A binder for this site on a MerR family transcriptional regulator from Erwiniaceae faced a problem of mixed chemistry. The surface was long and mostly helical, with leucine, isoleucine and methionine side chains lying among charged and polar ones. Covering nonpolar groups is generally favorable, but stripping water from polar groups is costly unless they find new partners.

Target sequence: MQIGKLASLTGVSIRMLRYYEKAGLLHPTRSGTNYRHFSQQDVETVRQVLMLNAAGFTLPVIRSLLNCVSSGSAPCEALQVKVHEQLDVIERQMADLDESRGLLQGLLGR

Starting binder: VSKSDLSNAAANLAQKTAIEQYLVLTLLALRIFLAQNKKKKKISKKTKKEIKKLIKILKKLQKKVNKNKFSKKDLRKMKKGIRAAFKIISQ

Folding the sequences together gives this model.
């Protein structure tokens, strides 16, 4: 798929997707035609980057985390500690929401 | 539209966002753990299979959340899967 389709599927601007590529988070192919070609995996990568960025990680840290998953070449132990810290924060947020949600789920009729 | 209806809509969006972030981070933690254990530390074949099974379960739940098909039963399954993941990683 071209960058415009990727932008449509992810809700991320073309400018931001080019920034993700420059930051080393996306690696499109350029066979023969000089057009960037993205895959369905790139859709999942962009969504993952958005969620990690929303969870408080910067793009350089996200790149290191993803490199750690693929190659194990980054300082993965320190990055794993950062991930566990953020998991604890989100687990606390979910516990607080779960208490409130118990009152509200009946109103949503599900 | 009542004030409680707007509050319910906001709570549902916040819950979905938190669930999405929790699934992404848990999947990432499991994948980092596998990568670390390929290079430095050997884990049992049974533990490796258990981690891969957890990743499959959590990825299915992630797809349900993305399609707005995430049920109360799915939430319980997610919490159980995440607790299992923490137990493995924290050893």
């Amino acid at each position: 798929m071209q960058i415009g389709k990727l932008a449509s599927l992810t809700g991320v601007s073309i400018r931001m997707l080019r920034y993700y590529e420059k930051a080393g988070l996306l690696h499109p192919t350029r066979s023969g035609t000089n057009y960037r070609h993205f895959s369905q995996q790139d859709v999942e990568t962009v969504r993952q980057v958005l969620m990690l960025n929303a969870a408080g990680f910067t793009l350089p840290v996200i790149r290191s985390l993803l490199n750690c998953v693929s190659s194990g070449s980054a300082p993965c132990e320190a990055l794993q500690v950062k991930v566990h810290e953020q998991l604890d924060v989100i687990e606390r947020q979910m516990a607080d929401l779960d208490e409130s949600r118990g009152l509200l789920q009946g109103l949503l009729g599900r | 539209v009542s004030k409680s209806d707007l509050s319910n809509a906001a709570a549902n969006l916040a819950q979905k966002t938190a669930i999405e972030q929790y699934l992404v981070l848990t999947l990432l933690a499991l994948r980092i753990f596998l990568a670390q254990n390929k290079k430095k530390k050997k884990i049992s074949k049974k533990t490796k299979k258990e981690i891969k099974k957890l990743i499959k379960i959590l990825k299915k739940l992630q797809k349900k959340v993305n399609k707005n098909k995430f049920s109360k039963k799915d939430l319980r399954k997610m919490k159980k899967g995440i607790r299992a993941a923490f137990k493995i990683i924290s050893q």

All structures and effects on binding described here were computed, not measured. The binder laid its first helix along the site, with some support from its third. Each mutant was built on, and compared with, the best design up to that point, called the working design.

## Mutant 1: L25F

Binder Leu25, midway along the first helix, lay against target Ala55, Phe57, Gln86, Leu87 and Ile90. When binding was computed for L25F, the result was parity with the working design. The ring kept those neighbors and added target Leu52 and Val83, while binder Tyr22 lost its hydrogen bond to target Glu91. The pocket apparently accepted a larger nonpolar group without rewarding it, and leucine stayed.

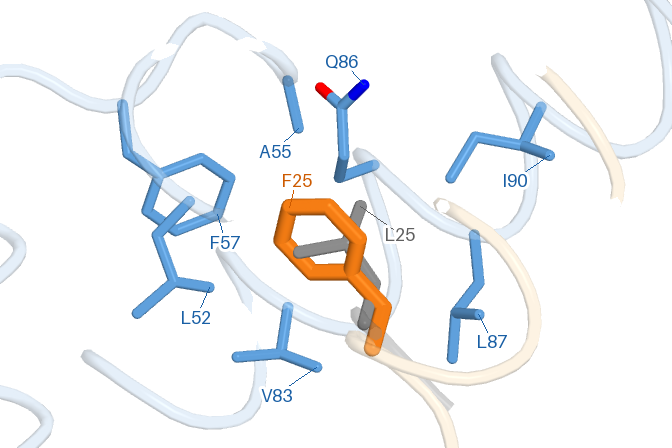
L25F, with the old side chain in gray, the new one in orange and target residues, including Phe57, Val83 and Leu87, in blue. Dashes in these pictures mark polar contacts in a single prediction; the text goes by what most predictions agree on, which may be fewer bonds.

## Mutant 2: A18L

Binder Ala18, earlier in the same helix, touched only target Met94. Here A18L raised predicted binding. Leucine reached target Ile90 and Gln93 as well as Met94, probably covering surface that a methyl group had left open. Contacts also shifted elsewhere: binder Leu25 met target Val83, for example, and binder Gln36 left target Cys76. This mutant became the working design.

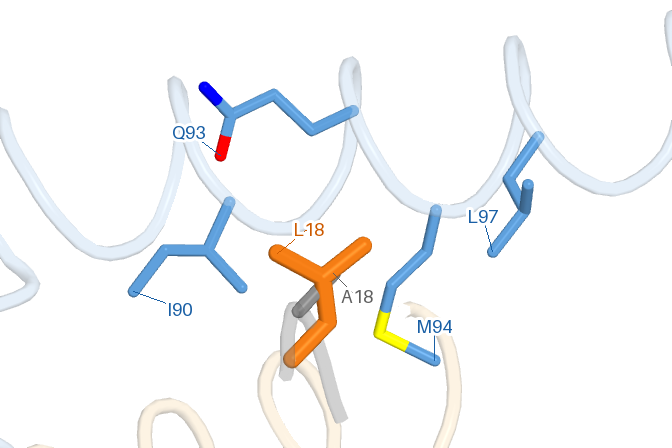
A18L beside target Ile90, Gln93, Met94 and Leu97.

## Mutant 3: F33V

Phe33, in the binder's first helix, only grazed target Gln80. Modeling suggested that, upon F33V, the binder retained its affinity. Valine made the same glancing contact, so the ring had probably contributed little. Nearby, binder Leu28 reached target Val69 and binder Gln36 returned to target Cys76. The replacement was not kept.

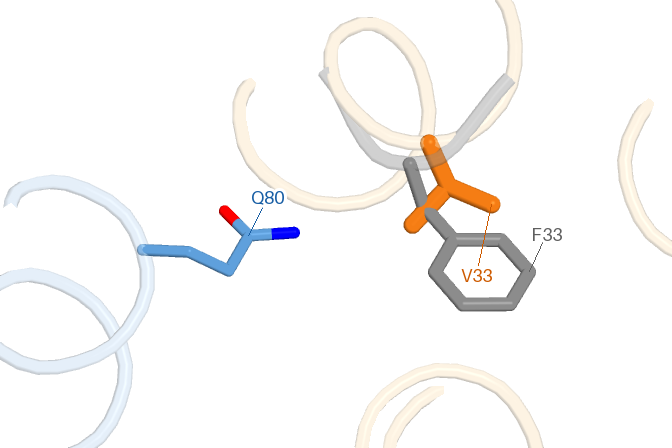
F33V near target Gln80.

## Mutant 4: Q36I

Binder Gln36, toward the end of the first helix, rested on Gly72 in a target loop. Against the working design, Q36I was predicted to make a better binder. Isoleucine kept that contact and added target Cys76 and Glu77. A branched hydrocarbon may have fitted this patch more snugly than a flexible amide, which also costs more to remove from water. Q36I was carried forward.

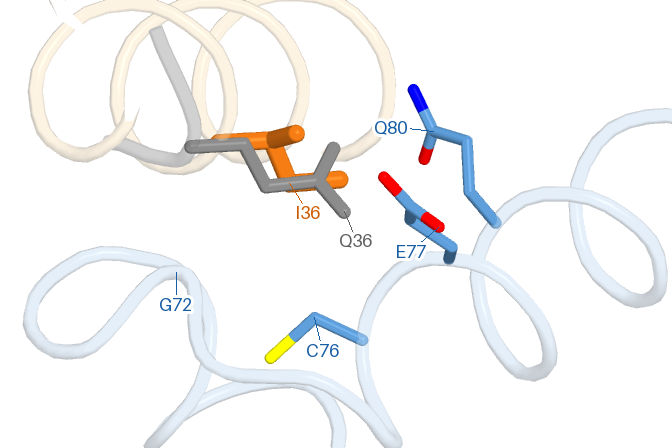
Q36I with target Gly72, Cys76, Glu77 and Gln80.

## Mutant 5: L75A

Leu75, in the binder's third helix, had no persistent contact with the target. Binding was computed for L75A and came out level with the working design. Alanine made no lasting contact either, as expected for a position outside the interface. Leucine was retained.

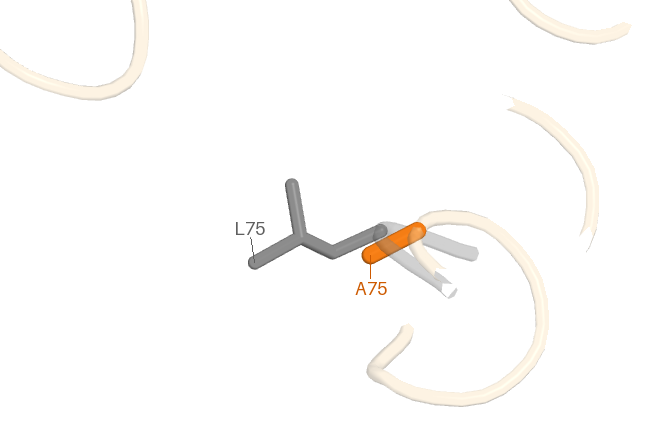
L75A, with no target residue close enough to be drawn.

## Mutant 6: Y22R

Tyr22, in the binder's first helix, lay across target Leu87, Ile90, Glu91 and Met94. Y22R kept predicted binding steady. Arginine formed a salt bridge with target Glu91 and still touched Met94, but gave up Leu87 and Ile90. Among other shifts, binder Gln21 gained a hydrogen bond to the backbone of target Ala54. New polar interactions may have roughly offset the lost packing, and tyrosine stayed.

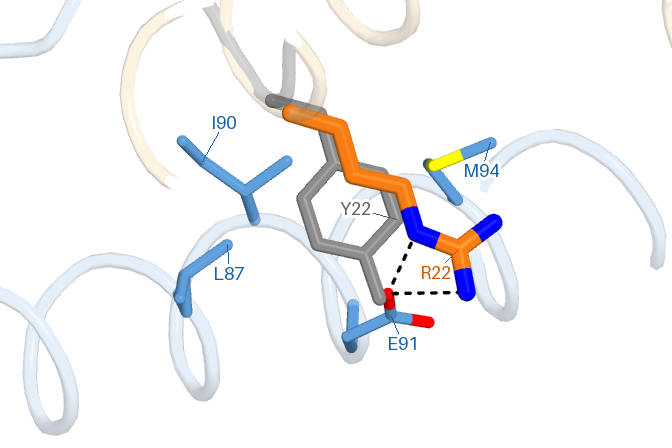
Y22R against target Leu87, Ile90, Glu91 and Met94.

## Mutant 7: L25N

Binder Leu25 was now surrounded by target Leu52, Phe57, Val83, Gln86, Leu87 and Ile90. Modeling suggested that L25N cost the binder much of its affinity. The mutant could not be placed reliably on the target, so its contacts were unknown. A plausible explanation was that asparagine brought an amide into a largely nonpolar pocket with few hydrogen-bond partners. It was discarded.

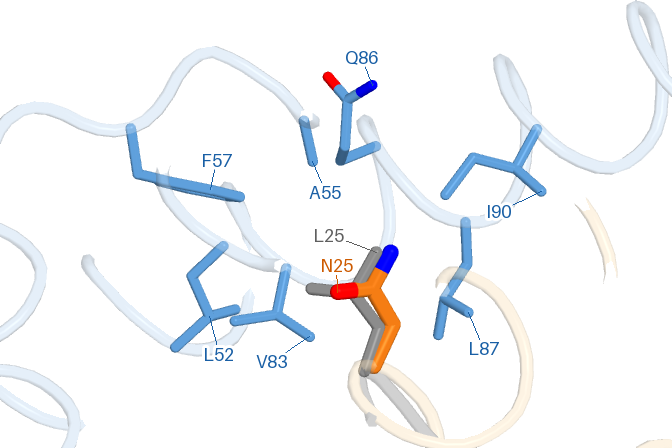
L25N laid onto the earlier design's pose, among target residues including Leu52, Phe57, Val83 and Leu87.

## Mutant 8: Q21I and I82A

Binder Gln21, in the first helix, touched target Met51 and Ala55, whereas binder Ile82, in the third, had no stable target contact. Together, Q21I and I82A were predicted to give a better binder than the working design. Ile21 added target Ala54 and Ile90 to the old contacts, and Ala82 remained off the interface. Target Ile90 also gained contact with binder Leu18 and lost it with binder Leu25. Nonpolar packing at position 21 was a plausible cause, but neither replacement was tested alone. Both were carried forward.

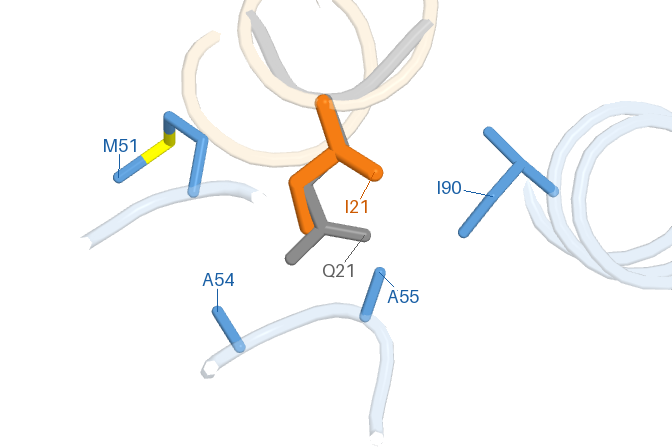
Q21I with target Met51, Ala54, Ala55 and Ile90.

## Mutant 9: E20W and L25I

In the binder's first helix, Glu20 touched target Met51, and Leu25 now met target Val83, Gln86 and Leu87. When binding was computed for E20W with L25I, the result was a large loss. Tryptophan still reached only Met51, while isoleucine touched target Ala55 and Leu87 but neither Val83 nor Gln86. More distant contacts with target Gly72 and His84 also disappeared. Isoleucine branches closer to the backbone than leucine and may have fitted poorly, although the bulky tryptophan could also have been responsible. Neither was kept.

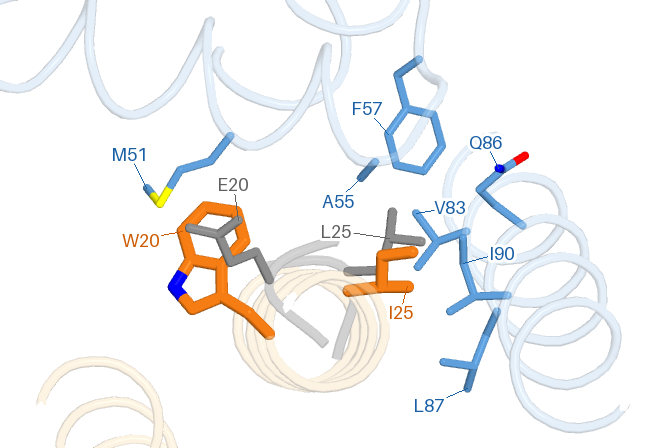
L25I and E20W, with target residues including Met51, Ala55, Val83 and Leu87.

## Mutant 10: L18G

Binder Leu18 covered target Ile90, Gln93, Met94 and Leu97. Here L18G lowered predicted binding. Glycine merely brushed Ile90 and Met94, leaving the patch largely uncovered, and its flexibility may also have weakened the helix. Along with A18L, this suggested that the position needed a side chain of some reach. Leucine stayed.

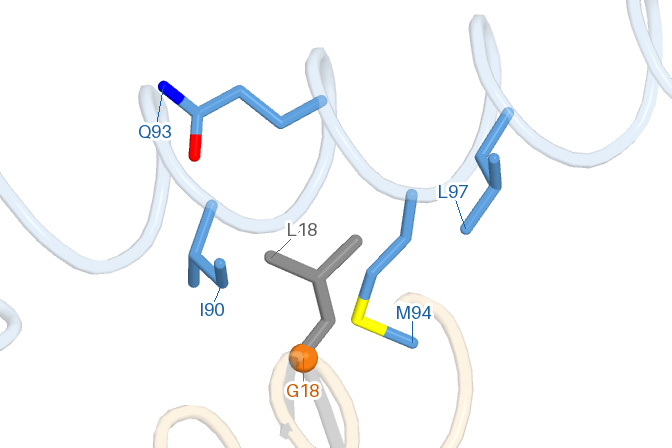
L18G opposite target Ile90, Gln93, Met94 and Leu97.

## Mutant 11: L25N

L25N was tried again, this time in the design carrying Q21I and I82A, where binder Leu25 touched target Val83, Gln86 and Leu87. Modeling suggested a large loss of affinity. Asparagine held only Leu87, and the binder's Leu18 and Ile89 lost target Ile90 and His84, respectively. New contacts elsewhere with target Leu65 and Met94 evidently did not compensate. A short polar side chain again seemed ill suited to the pocket, and the mutant was dropped.

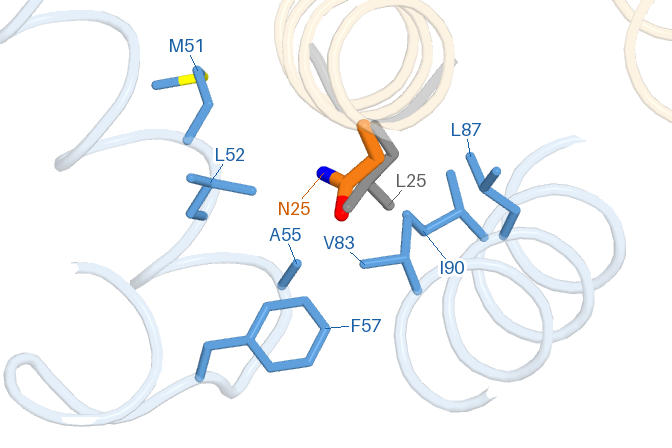
L25N among target residues including Phe57, Val83, Leu87 and Ile90.

## Mutant 12: S7W and K40H

At opposite ends of the binder's first helix, Ser7 touched target Leu104 and Lys40 formed a salt bridge with target Glu77. S7W with K40H was predicted to leave binding essentially unchanged. Tryptophan found no partner beyond Leu104, and histidine had no steady contact. Both positions probably mattered little, though opposing effects could have canceled. The pair was not adopted.

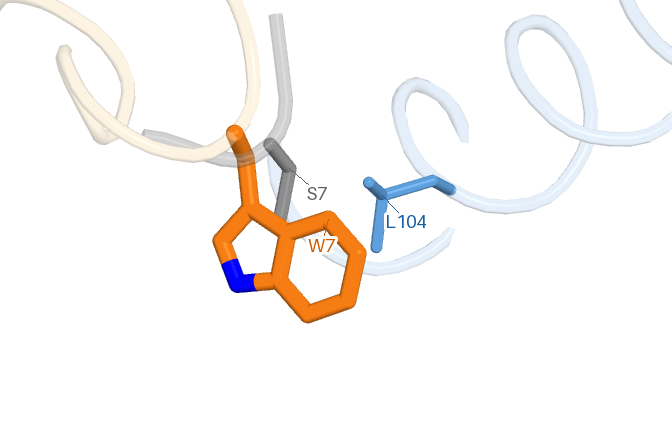
S7W next to target Leu104.

## Mutant 13: I32V and I36V

Binder Ile32 sat against target Cys68 and Gln80, and binder Ile36, one turn along, against target Gly72, Cys76 and Glu77. Computed binding for I32V with I36V fell far below that of the working design. Val32 kept its partners, but Val36 retained only Cys76. The backbone hydrogen bond between binder Ala29 and target Gln80 vanished, as did contacts from binder Ile21 to target Met51 and from binder Leu25 to target Val83. Removing a carbon from each side chain may have loosened the helix's fit, though the two effects could not be separated. Both isoleucines stayed.

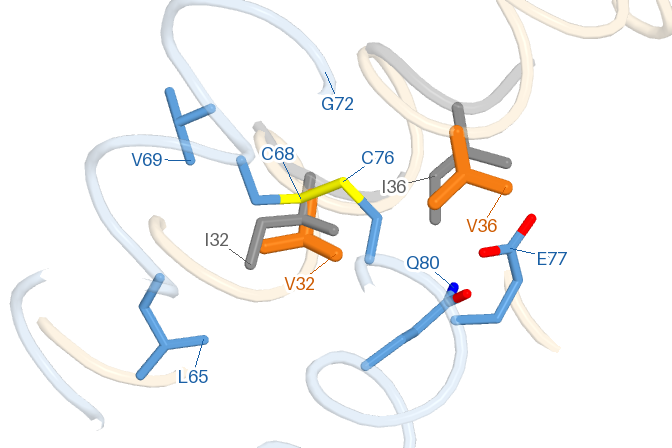
I32V and I36V, with target residues including Cys68, Gly72, Cys76, Glu77 and Gln80.

## Mutant 14: K39N

Binder Lys39, late in the first helix, made a hydrogen bond to Ser73 in the target loop. K39N held predicted binding steady. Asparagine made no lasting contact, which suggested that the bond had been worth little, as is common where water competes at an interface's edge. Lysine was retained.

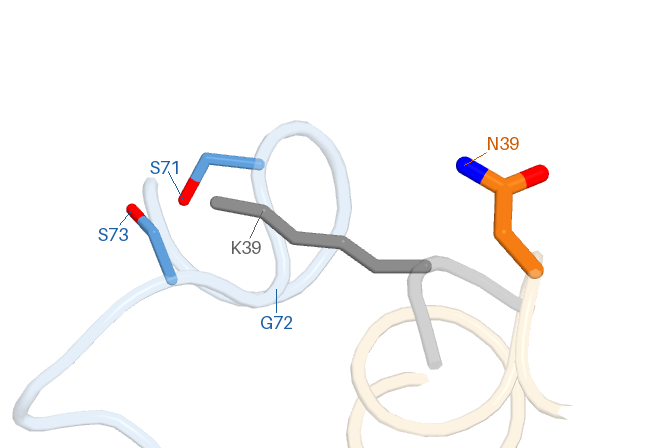
K39N near target Ser71, Gly72 and Ser73.

## Mutant 15: N8D and R31E

In the binder's first helix, Asn8 skimmed target Gln105 and Arg110, and Arg31 leaned on target Val69. Modeling suggested that, with N8D and R31E, the binder kept its affinity. Asp8 formed a salt bridge with target Arg110. Glu31 still touched Val69 despite the charge reversal, probably because the contact relied on side-chain carbons. The new salt bridge brought no evident net benefit in this pairing, and neither replacement was kept.

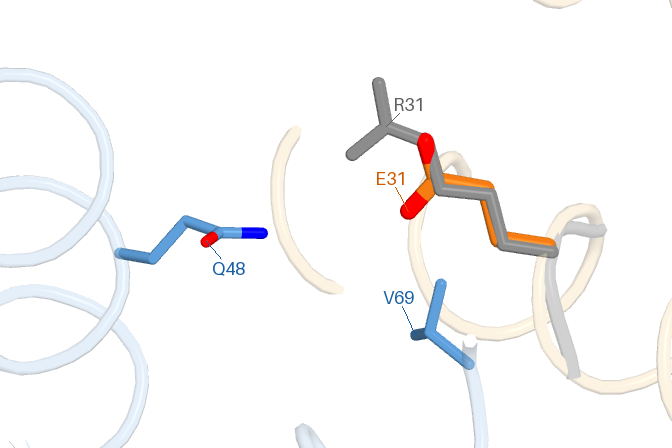
R31E with target Gln48 and Val69.

## Mutant 16: S4A

Ser4, near the binder's amino terminus, scarcely reached target Leu108 and Arg110. S4A was predicted to leave the binder neither better nor poorer. Alanine had no persistent contact, but there had apparently been little to lose. Serine stayed.

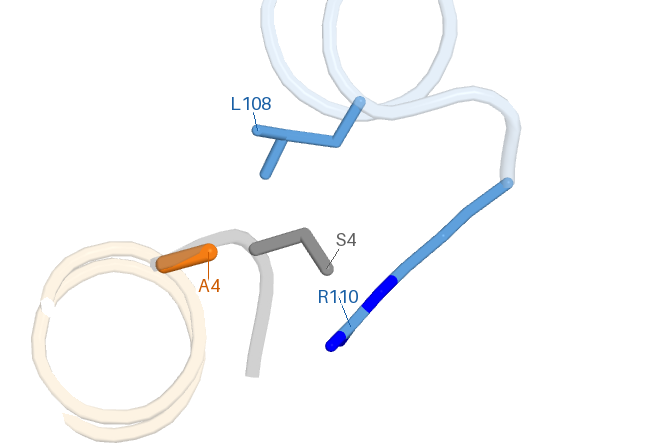
S4A near target Leu108 and Arg110.

## Mutant 17: E20Q and I32M

Binder Glu20 touched target Met51, and binder Ile32 touched target Cys68 and Gln80. When binding was computed for E20Q with I32M, it matched that of the working design. Glutamine kept the Met51 contact, while methionine added target Leu65, Leu79 and Val83. However, binder Leu18 lost target Ile90, binder Leu25 lost target Val83, and binder Ala29 lost its backbone hydrogen bond with target Gln80. The longer side chain may simply have traded some contacts for others. The pair was not adopted.

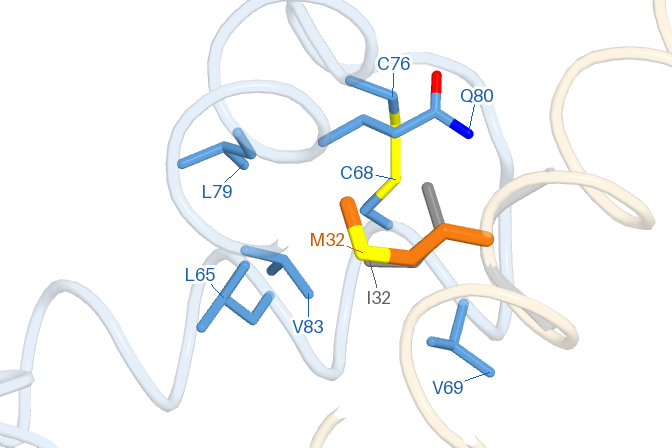
I32M among target residues including Leu65, Cys68, Leu79, Gln80 and Val83.

## What the predictions favored

The best design carried A18L, Q21I, Q36I and I82A. It was predicted to bind far better than the starting binder, and its interface was modeled with confidence.

Final sequence: VSKSDLSNAAANLAQKTLIEIYLVLTLLALRIFLAINKKKKKISKKTKKEIKKLIKILKKLQKKVNKNKFSKKDLRKMKKGARAAFKIISQ

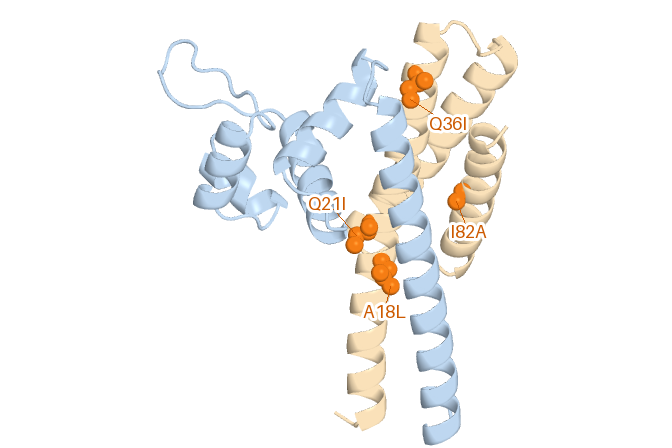
The whole final complex, with the target in pale blue, the binder in pale orange and side chains that differ from the start as orange spheres.

The predictions favored a continuous nonpolar stripe along the binder's first helix. At its center, position 25 needed leucine or phenylalanine against target Val83 and Leu87. Position 18 did best with leucine across target Ile90 and Met94, and position 36 with isoleucine against target Gly72, Cys76 and Glu77. Isoleucine at binder position 21, and isoleucine or methionine at 32, also suited the stripe, although that evidence came from paired replacements. Binder Val24, Leu28, Phe86 and Ile89 supplied further packing but were never varied.

Polar contacts at the edges came and went with little predicted effect, and binder position 22 accepted tyrosine or arginine beside target Glu91. The clearest things to avoid were a polar amide at binder position 25, loss of the side chain at 18, and shortening 32 and 36 together. Isoleucine at 25 combined with tryptophan at 20 was also strongly disfavored, suggesting that nonpolar side chains needed a suitable length and shape to help against this target.